The target is a glutaredoxin domain-containing protein from Blepharisma stoltei.

Target sequence: MIKLFLRNFTHSFEQKQMALSLIESNPVIMFSRTTCPYCMQTKSVFKKMEIQPKIIEVDTEKEGDSIKSALKEITNQPTVPNIFIGGIHVGGYDELSEGLTSGSIQKKLKESKVPFKDIQR

Starting binder sequence: QYSRVERLLIRLFRQLVRAVADGDKRRARRLARRIRRVMRQHPVGPYFAAFMREAVEALEALQ

The predicted pose of the binder on its target:
Amino acid sequence: MIKLFLRNFTHSFEQKQMALSLIESNPVIMFSRTTCPYCMQTKSVFKKMEIQPKIIEVDTEKEGDSIKSALKEITNQPTVPNIFIGGIHVGGYDELSEGLTSGSIQKKLKESKVPFKDIQR
Amino acid sequence: QYSRVERLLIRLFRQLVRAVADGDKRRARRLARRIRRVMRQHPVGPYFAAFMREAVEALEALQ
Repeated sequence: MIKLFLRNFTHSFEQKQMALSLIESNPVIMFSRTTCPYCMQTKSVFKKMEIQPKIIEVDTEKEGDSIKSALKEITNQPTVPNIFIGGIHVGGYDELSEGLTSGSIQKKLKESKVPFKDIQR
Repeated sequence: QYSRVERLLIRLFRQLVRAVADGDKRRARRLARRIRRVMRQHPVGPYFAAFMREAVEALEALQ
């Protein structure tokens, strides 16, 4: 009983830490699906800002279901696009857009030393 | 894909799980203390650190 619990606990923990390592080693990362309209809009925003995010297409990744499960546990967001800047959860397209209006995205990018073109000016 | 510090922490975590599974309370306590010391001395990302801390605490509760 305890050994089965520890095996499942360890597996779940390692899946989360693998996703977190990706999140925290890439200054801008988005989890995406190749055909998702909001993901396409998010990619367009980053292109206009001259940012090249790390993009993980969960619909084509071998471990895509494990990544989605880990992201839900880490952020309580099961959906794509799922955006992180400087290892901090931004959210989806709406949160990215709102943060660009408020300036919070630009602040996170500056703090993470990510070069960008500010499209709100 | 893990940094050097992250690789060390994952290795220590696996050792901690084994110590708990073996009922080796003394070794488990030493490993938990070492994990906390490494995170204090070598910052990792806030989510990595939070989930590592939570997992270590859960394992300690089984002791």

The structures described here, and every statement about how a mutation changes binding, come from a structure prediction model and not from a laboratory measurement.

Trial 1 takes the starting binder as the parent, the design each new mutation is judged against, and makes R14→N on the binder's first helix. Under this mutation, the interface with the target is predicted to become much weaker. In the parent, the binder's R14 forms a salt bridge with the target's E14. The model cannot place N14 with any confidence, so no replacement contact can be claimed. Asparagine carries no charge, which probably costs the binder its attraction to the acidic E14. The parent stays as it was.

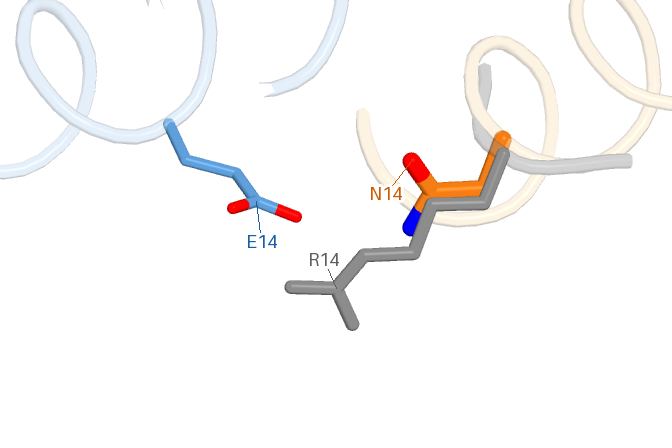
R14→N in close-up, with the old side chain in gray, the new one in orange and the target's E14 in blue. Each close-up shows one of several predicted models, with close polar atoms joined by dashes; the text follows the consensus of the predictions, so the two can differ.

Trial 2 is Q1→P, in the loop that begins the binder. The predicted effect on affinity is strongly beneficial. This is surprising from the contacts alone: Q1 makes a backbone hydrogen bond to the target's S21 and rests against L22, whereas P1 only grazes S21. Elsewhere, the binder's F51 loses its contact with K16. The interface has fewer listed contacts, not more, so they do not explain the gain. P1 is carried forward, and the binder containing it becomes the parent.

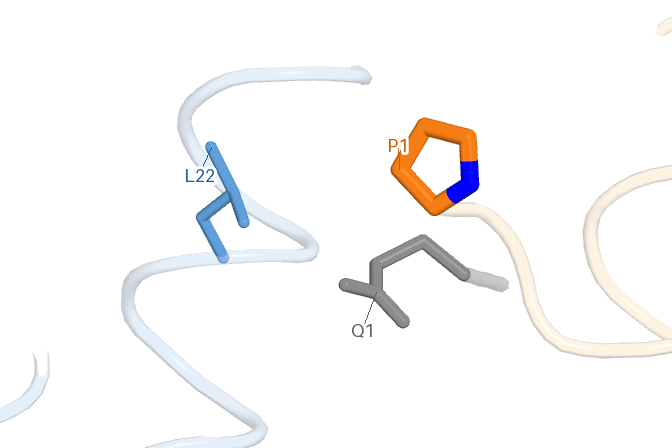
Q1→P in close-up, with the target's L22 drawn.

Trial 3 is Y2→F, in the same loop. In silico, this mutation should lower affinity for the target by a large margin. The parent's Y2 lies against the target's Q17, M18 and S21, and its side chain hydrogen-bonds to the backbone of M18. F2 still touches Q17 and S21, and adds L20, but it has no hydroxyl and the hydrogen bond is gone. That missing polar group is a likely part of the cost. The disturbance also spreads: the binder's E6 loses its hydrogen bond to S21, R14 its salt bridge with E14, and Y47 its backbone hydrogen bond to E24. Y2 is kept.

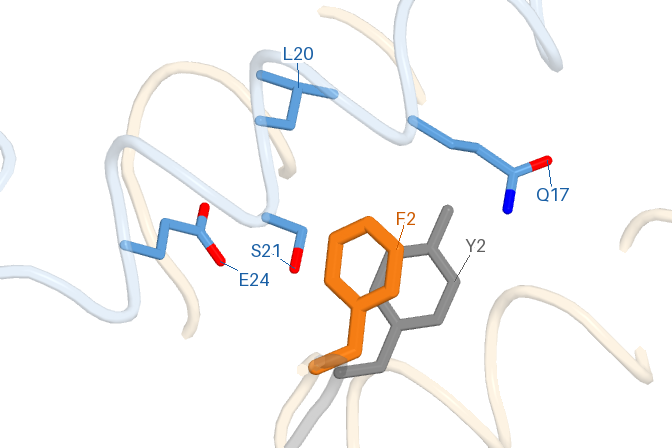
Y2→F in close-up, with the old binder laid onto the new pose and the target's Q17, L20, S21 and E24 drawn.

Trial 4 is F13→H, on helix 1. Under this mutation, the interface is predicted to become much weaker. Both proteins have a phenylalanine numbered 13, and here they meet: the binder's F13 sits against the target's F9, T10 and F13. H13 keeps T10 and the target's F13 but loses F9. Histidine is more polar than phenylalanine, so it may suit this greasy patch less well. The mutation is dropped.

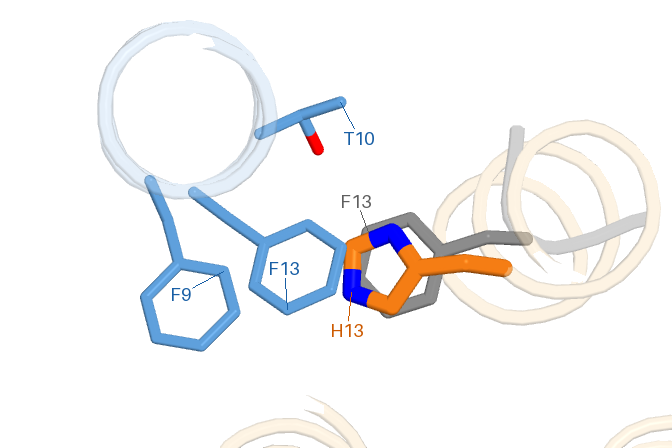
F13→H on the binder in close-up, with the target's F9, T10 and F13 drawn.

Trial 5 is Y47→L, at the start of helix 3. The predicted effect on affinity is beneficial. The contacts hardly distinguish the two side chains: Y47 and L47 both lie against the target's L20 and E24, and both residues make a backbone hydrogen bond to E24. Leucine evidently can do the same packing without a ring or a hydroxyl, but why it should do better is not visible here. L47 joins P1 in the new parent.

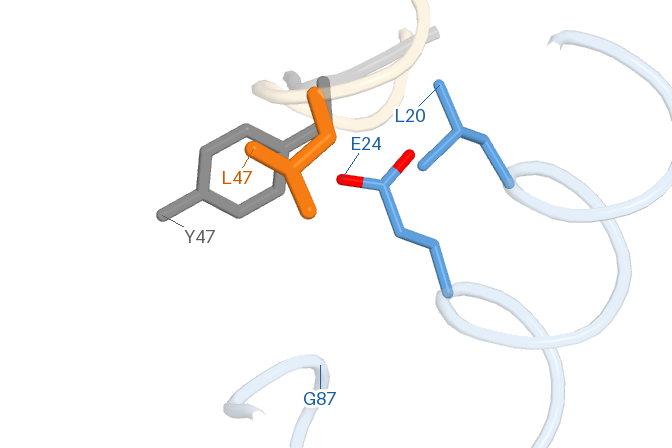
Y47→L in close-up, with the target's L20, E24 and G87 drawn.

Trial 6 returns to the loop with Y2→Q. In silico, this mutation should lower affinity sharply. Y2 in the parent still packs against Q17, M18 and S21 and hydrogen-bonds to the backbone of M18. Q2 only skims those three residues and makes no hydrogen bond, while the binder's F48 loses its contact with S21. Glutamine is polar but has no aromatic ring, so it probably cannot replace the surface that tyrosine covers. The parent keeps Y2.

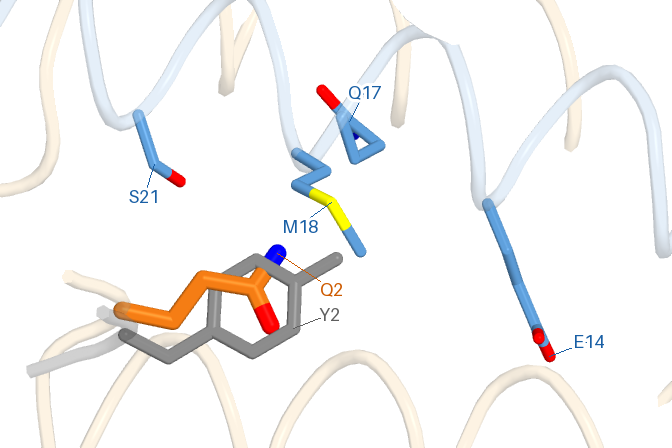
Y2→Q in close-up, with the target's E14, Q17, M18 and S21 drawn.

Trial 7 is F48→Y, on helix 3. Under this mutation, the interface is predicted to become much weaker. F48 packs against the target's Q17 and S21, and its backbone hydrogen-bonds to Q17 and E24. Y48 has none of these contacts and touches L20 instead. Neighboring binder residues lose ground too: Y2 its hydrogen bond to M18, I10 its contact with Q17, and L47 its packing on E24. The only addition is the hydroxyl, so this spot probably has little tolerance for an extra polar group. F48 stays.

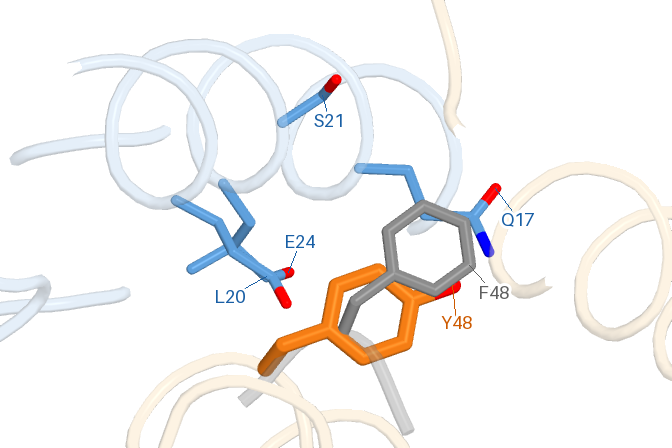
F48→Y in close-up, with the target's Q17, L20, S21 and E24 drawn.

Trial 8 is Y2→W. The predicted effect on affinity is detrimental, though not as severely as with phenylalanine or glutamine at this position. W2 keeps its packing on M18 but loses Q17, S21 and the hydrogen bond to the M18 backbone. Tryptophan is aromatic, like tyrosine, but larger, and its bulk may not fit the same space. The parent is unchanged.

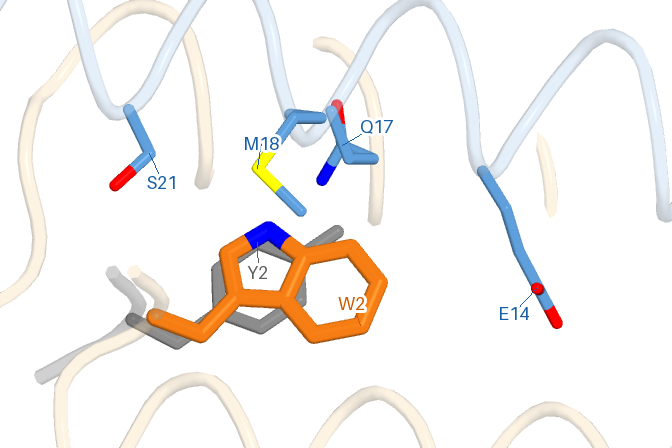
Y2→W in close-up, with the target's E14, Q17, M18 and S21 drawn.

Trial 9 is F48→L. In silico, this mutation should lower affinity by a wide margin. The parent's F48 has its packing on Q17 and S21 and its backbone hydrogen bonds to Q17 and E24; L48 has no position the model trusts. Leucine is greasy but not aromatic, which suggests that hydrophobic character alone is not enough here. F48 remains in the parent.

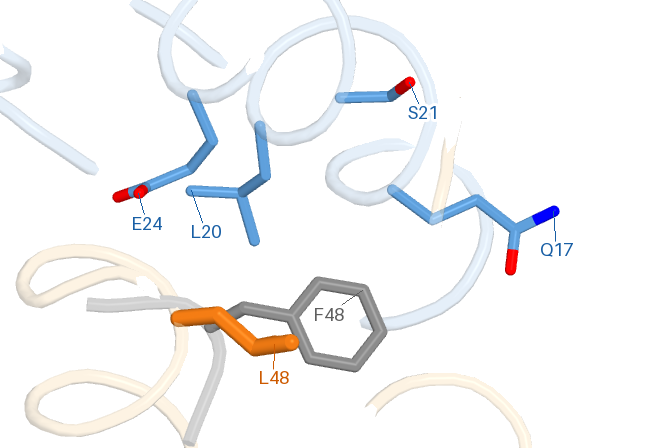
F48→L in close-up, with the target's Q17, L20, S21 and E24 drawn.

Trial 10 is R14→I, on helix 1. Under this mutation, the interface is predicted to become much weaker. The salt bridge between the binder's R14 and the target's E14 disappears, and I14 makes only slight contact with T10 and E14. The binder's I10 picks up packing on the target's F13, but this does not rescue the design. As with asparagine, the likely loss is the positive charge. The parent keeps R14.

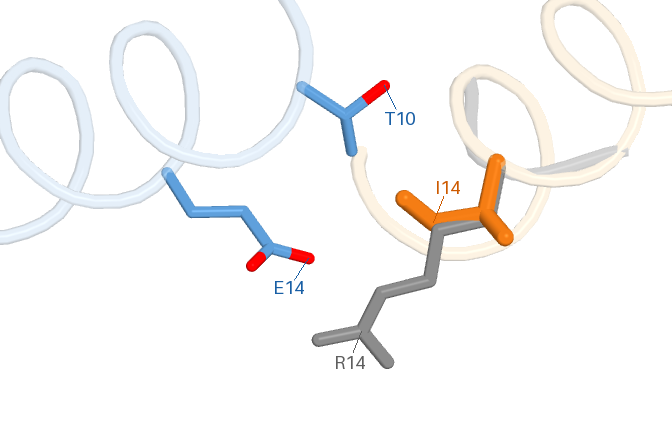
R14→I in close-up, with the target's T10 and E14 drawn.

Trial 11 is F13→N, also on helix 1. No real effect on affinity is predicted. The binder's F13 packs against the target's F9 and F13; N13 keeps the target's F13 and loses F9. Histidine lost F9 as well and came out much weaker, although in an earlier parent that still had Y47. Neither polarity nor the F9 contact therefore settles what this position needs, and the contacts leave the contrast unexplained. With no clear gain, N13 is not carried forward.

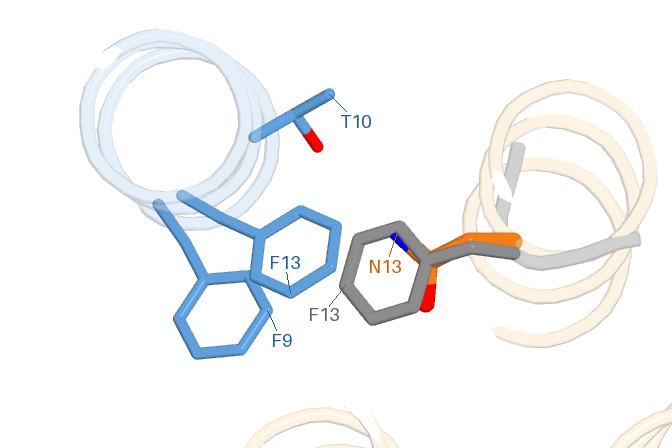
F13→N on the binder in close-up, with the target's F9, T10 and F13 drawn.

Trial 12 is G45→H, in the loop before helix 3. In silico, this mutation should lower affinity. On its own, H45 looks productive: where G45 only brushes the target's E24, histidine packs against it and hydrogen-bonds to it. P1 and Y2 also gain contacts. Yet the binder's E6 loses its hydrogen bond to S21, and L47 loses both its packing and its backbone hydrogen bond to E24. A bulkier side chain probably disturbs its neighbors more than its new contacts repay. G45 stays.

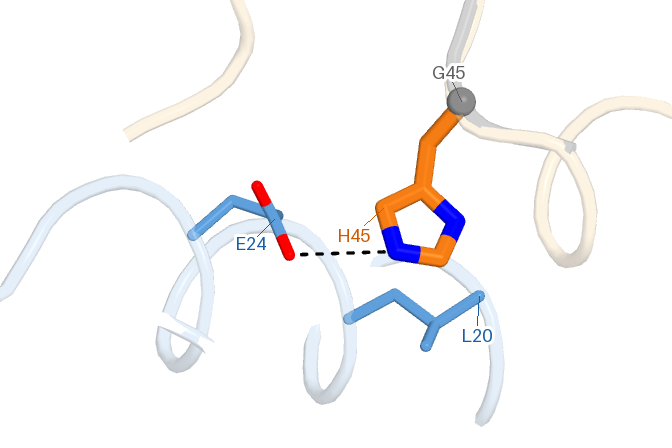
G45→H in close-up, with the old binder laid onto the new pose and the target's L20 and E24 drawn.

Trial 13 is G45→R. Under this mutation, the interface is predicted to become much weaker. R45 forms a salt bridge with E24, hydrogen bonds with S21 and S25, and packing on S21 and E24. Against that, E6 loses its hydrogen bond to S21, I10 its contact with Q17, and F48 its contact with S21. Once more, size at this position is the likely problem, even when the charge matches. The parent does not change.

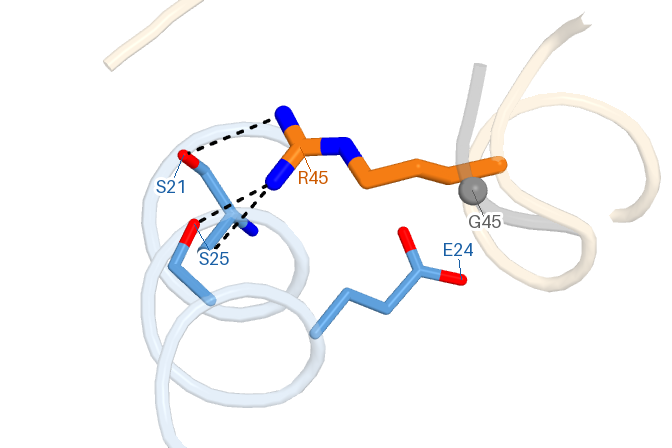
G45→R in close-up, with the target's S21, E24 and S25 drawn.

Trial 14 is E6→Y, on helix 1. The predicted effect on affinity is strongly detrimental. E6 hydrogen-bonds to the target's S21. Y6 packs on S21 and hydrogen-bonds to E24 instead, but Y2 loses its hydrogen bond to M18, and F48 loses its backbone hydrogen bond to Q17 and its packing on S21. The much larger aromatic side chain may crowd this region. E6 is retained.

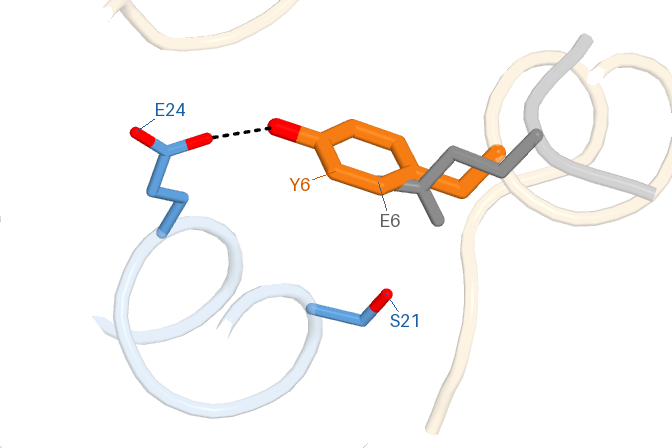
E6→Y in close-up, with the target's S21 and E24 drawn.

Trial 15 is F51→V, on helix 3. In silico, this mutation should raise affinity for the target. F51 packs against the target's K16 and L20. V51 keeps L20, gives up K16 and gains F13 and Q17, while the binder's I10 also reaches the target's F13. The smaller hydrophobic side chain may simply fit better among these residues. V51 is carried forward, so the parent now has P1, L47 and V51.

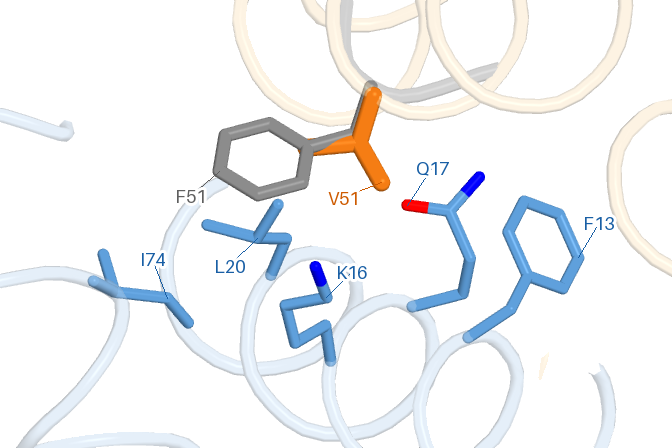
F51→V in close-up, with the target's F13, K16, Q17, L20 and I74 drawn.

Trial 16 is A55→S, further along helix 3. Under this mutation, the interface is predicted to become neither stronger nor weaker. A55 and S55 both pack against the target's F9 and F13, and the one listed loss is F48's contact with S21. Serine is nearly as small as alanine, which probably explains why the added hydroxyl is tolerated. A55 is kept.

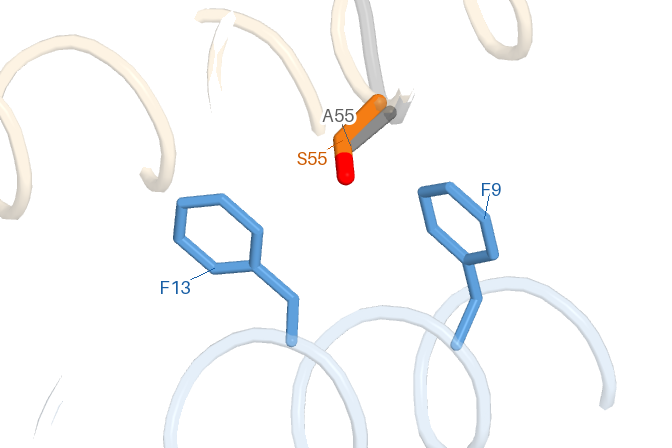
A55→S in close-up, with the target's F9 and F13 drawn.

The best design is therefore the parent from trial 15, which carries Q1→P, Y47→L and F51→V. It is predicted to bind much more strongly than the starting binder.

Final binder sequence: PYSRVERLLIRLFRQLVRAVADGDKRRARRLARRIRRVMRQHPVGPLFAAVMREAVEALEALQ

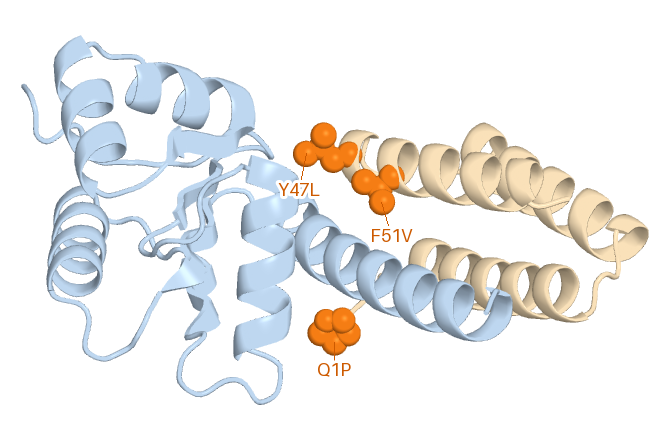
The whole final complex, with the target in pale blue, the binder in pale orange and the side chains that differ from the start as orange spheres.

What the predictions favor is a binder that lays greasy side chains along the target's helices and places a few polar ones with care. Position 14 wants a positive charge facing the target's E14: both neutral replacements fare much worse. Position 2 favors tyrosine over phenylalanine, tryptophan and glutamine, which suggests that ring, size and hydroxyl all count. Its hydrogen bond to M18 is not among the final model's contacts, however, so that bond may not be the whole story. Position 48 favors phenylalanine, with neither an added hydroxyl nor the loss of the ring.

Along helix 3, leucine at 47 and valine at 51 are preferred to the larger aromatics they replace, and position 55 accepts either alanine or serine. Position 1 favors proline over glutamine, for reasons the contacts do not show. Position 13 is unsettled, since histidine hurts and asparagine does not. I10, V20, M52, A58, L59 and L62 also touch the target's greasy residues, but no trial tests them.

The main things to avoid are bulk at G45, even when it brings new bonds to E24, and tyrosine in place of E6, which hydrogen-bonds to S21. In both places new contacts appear while neighboring ones vanish, so a mutation is best judged by what it does to the whole interface and not by its own contacts alone.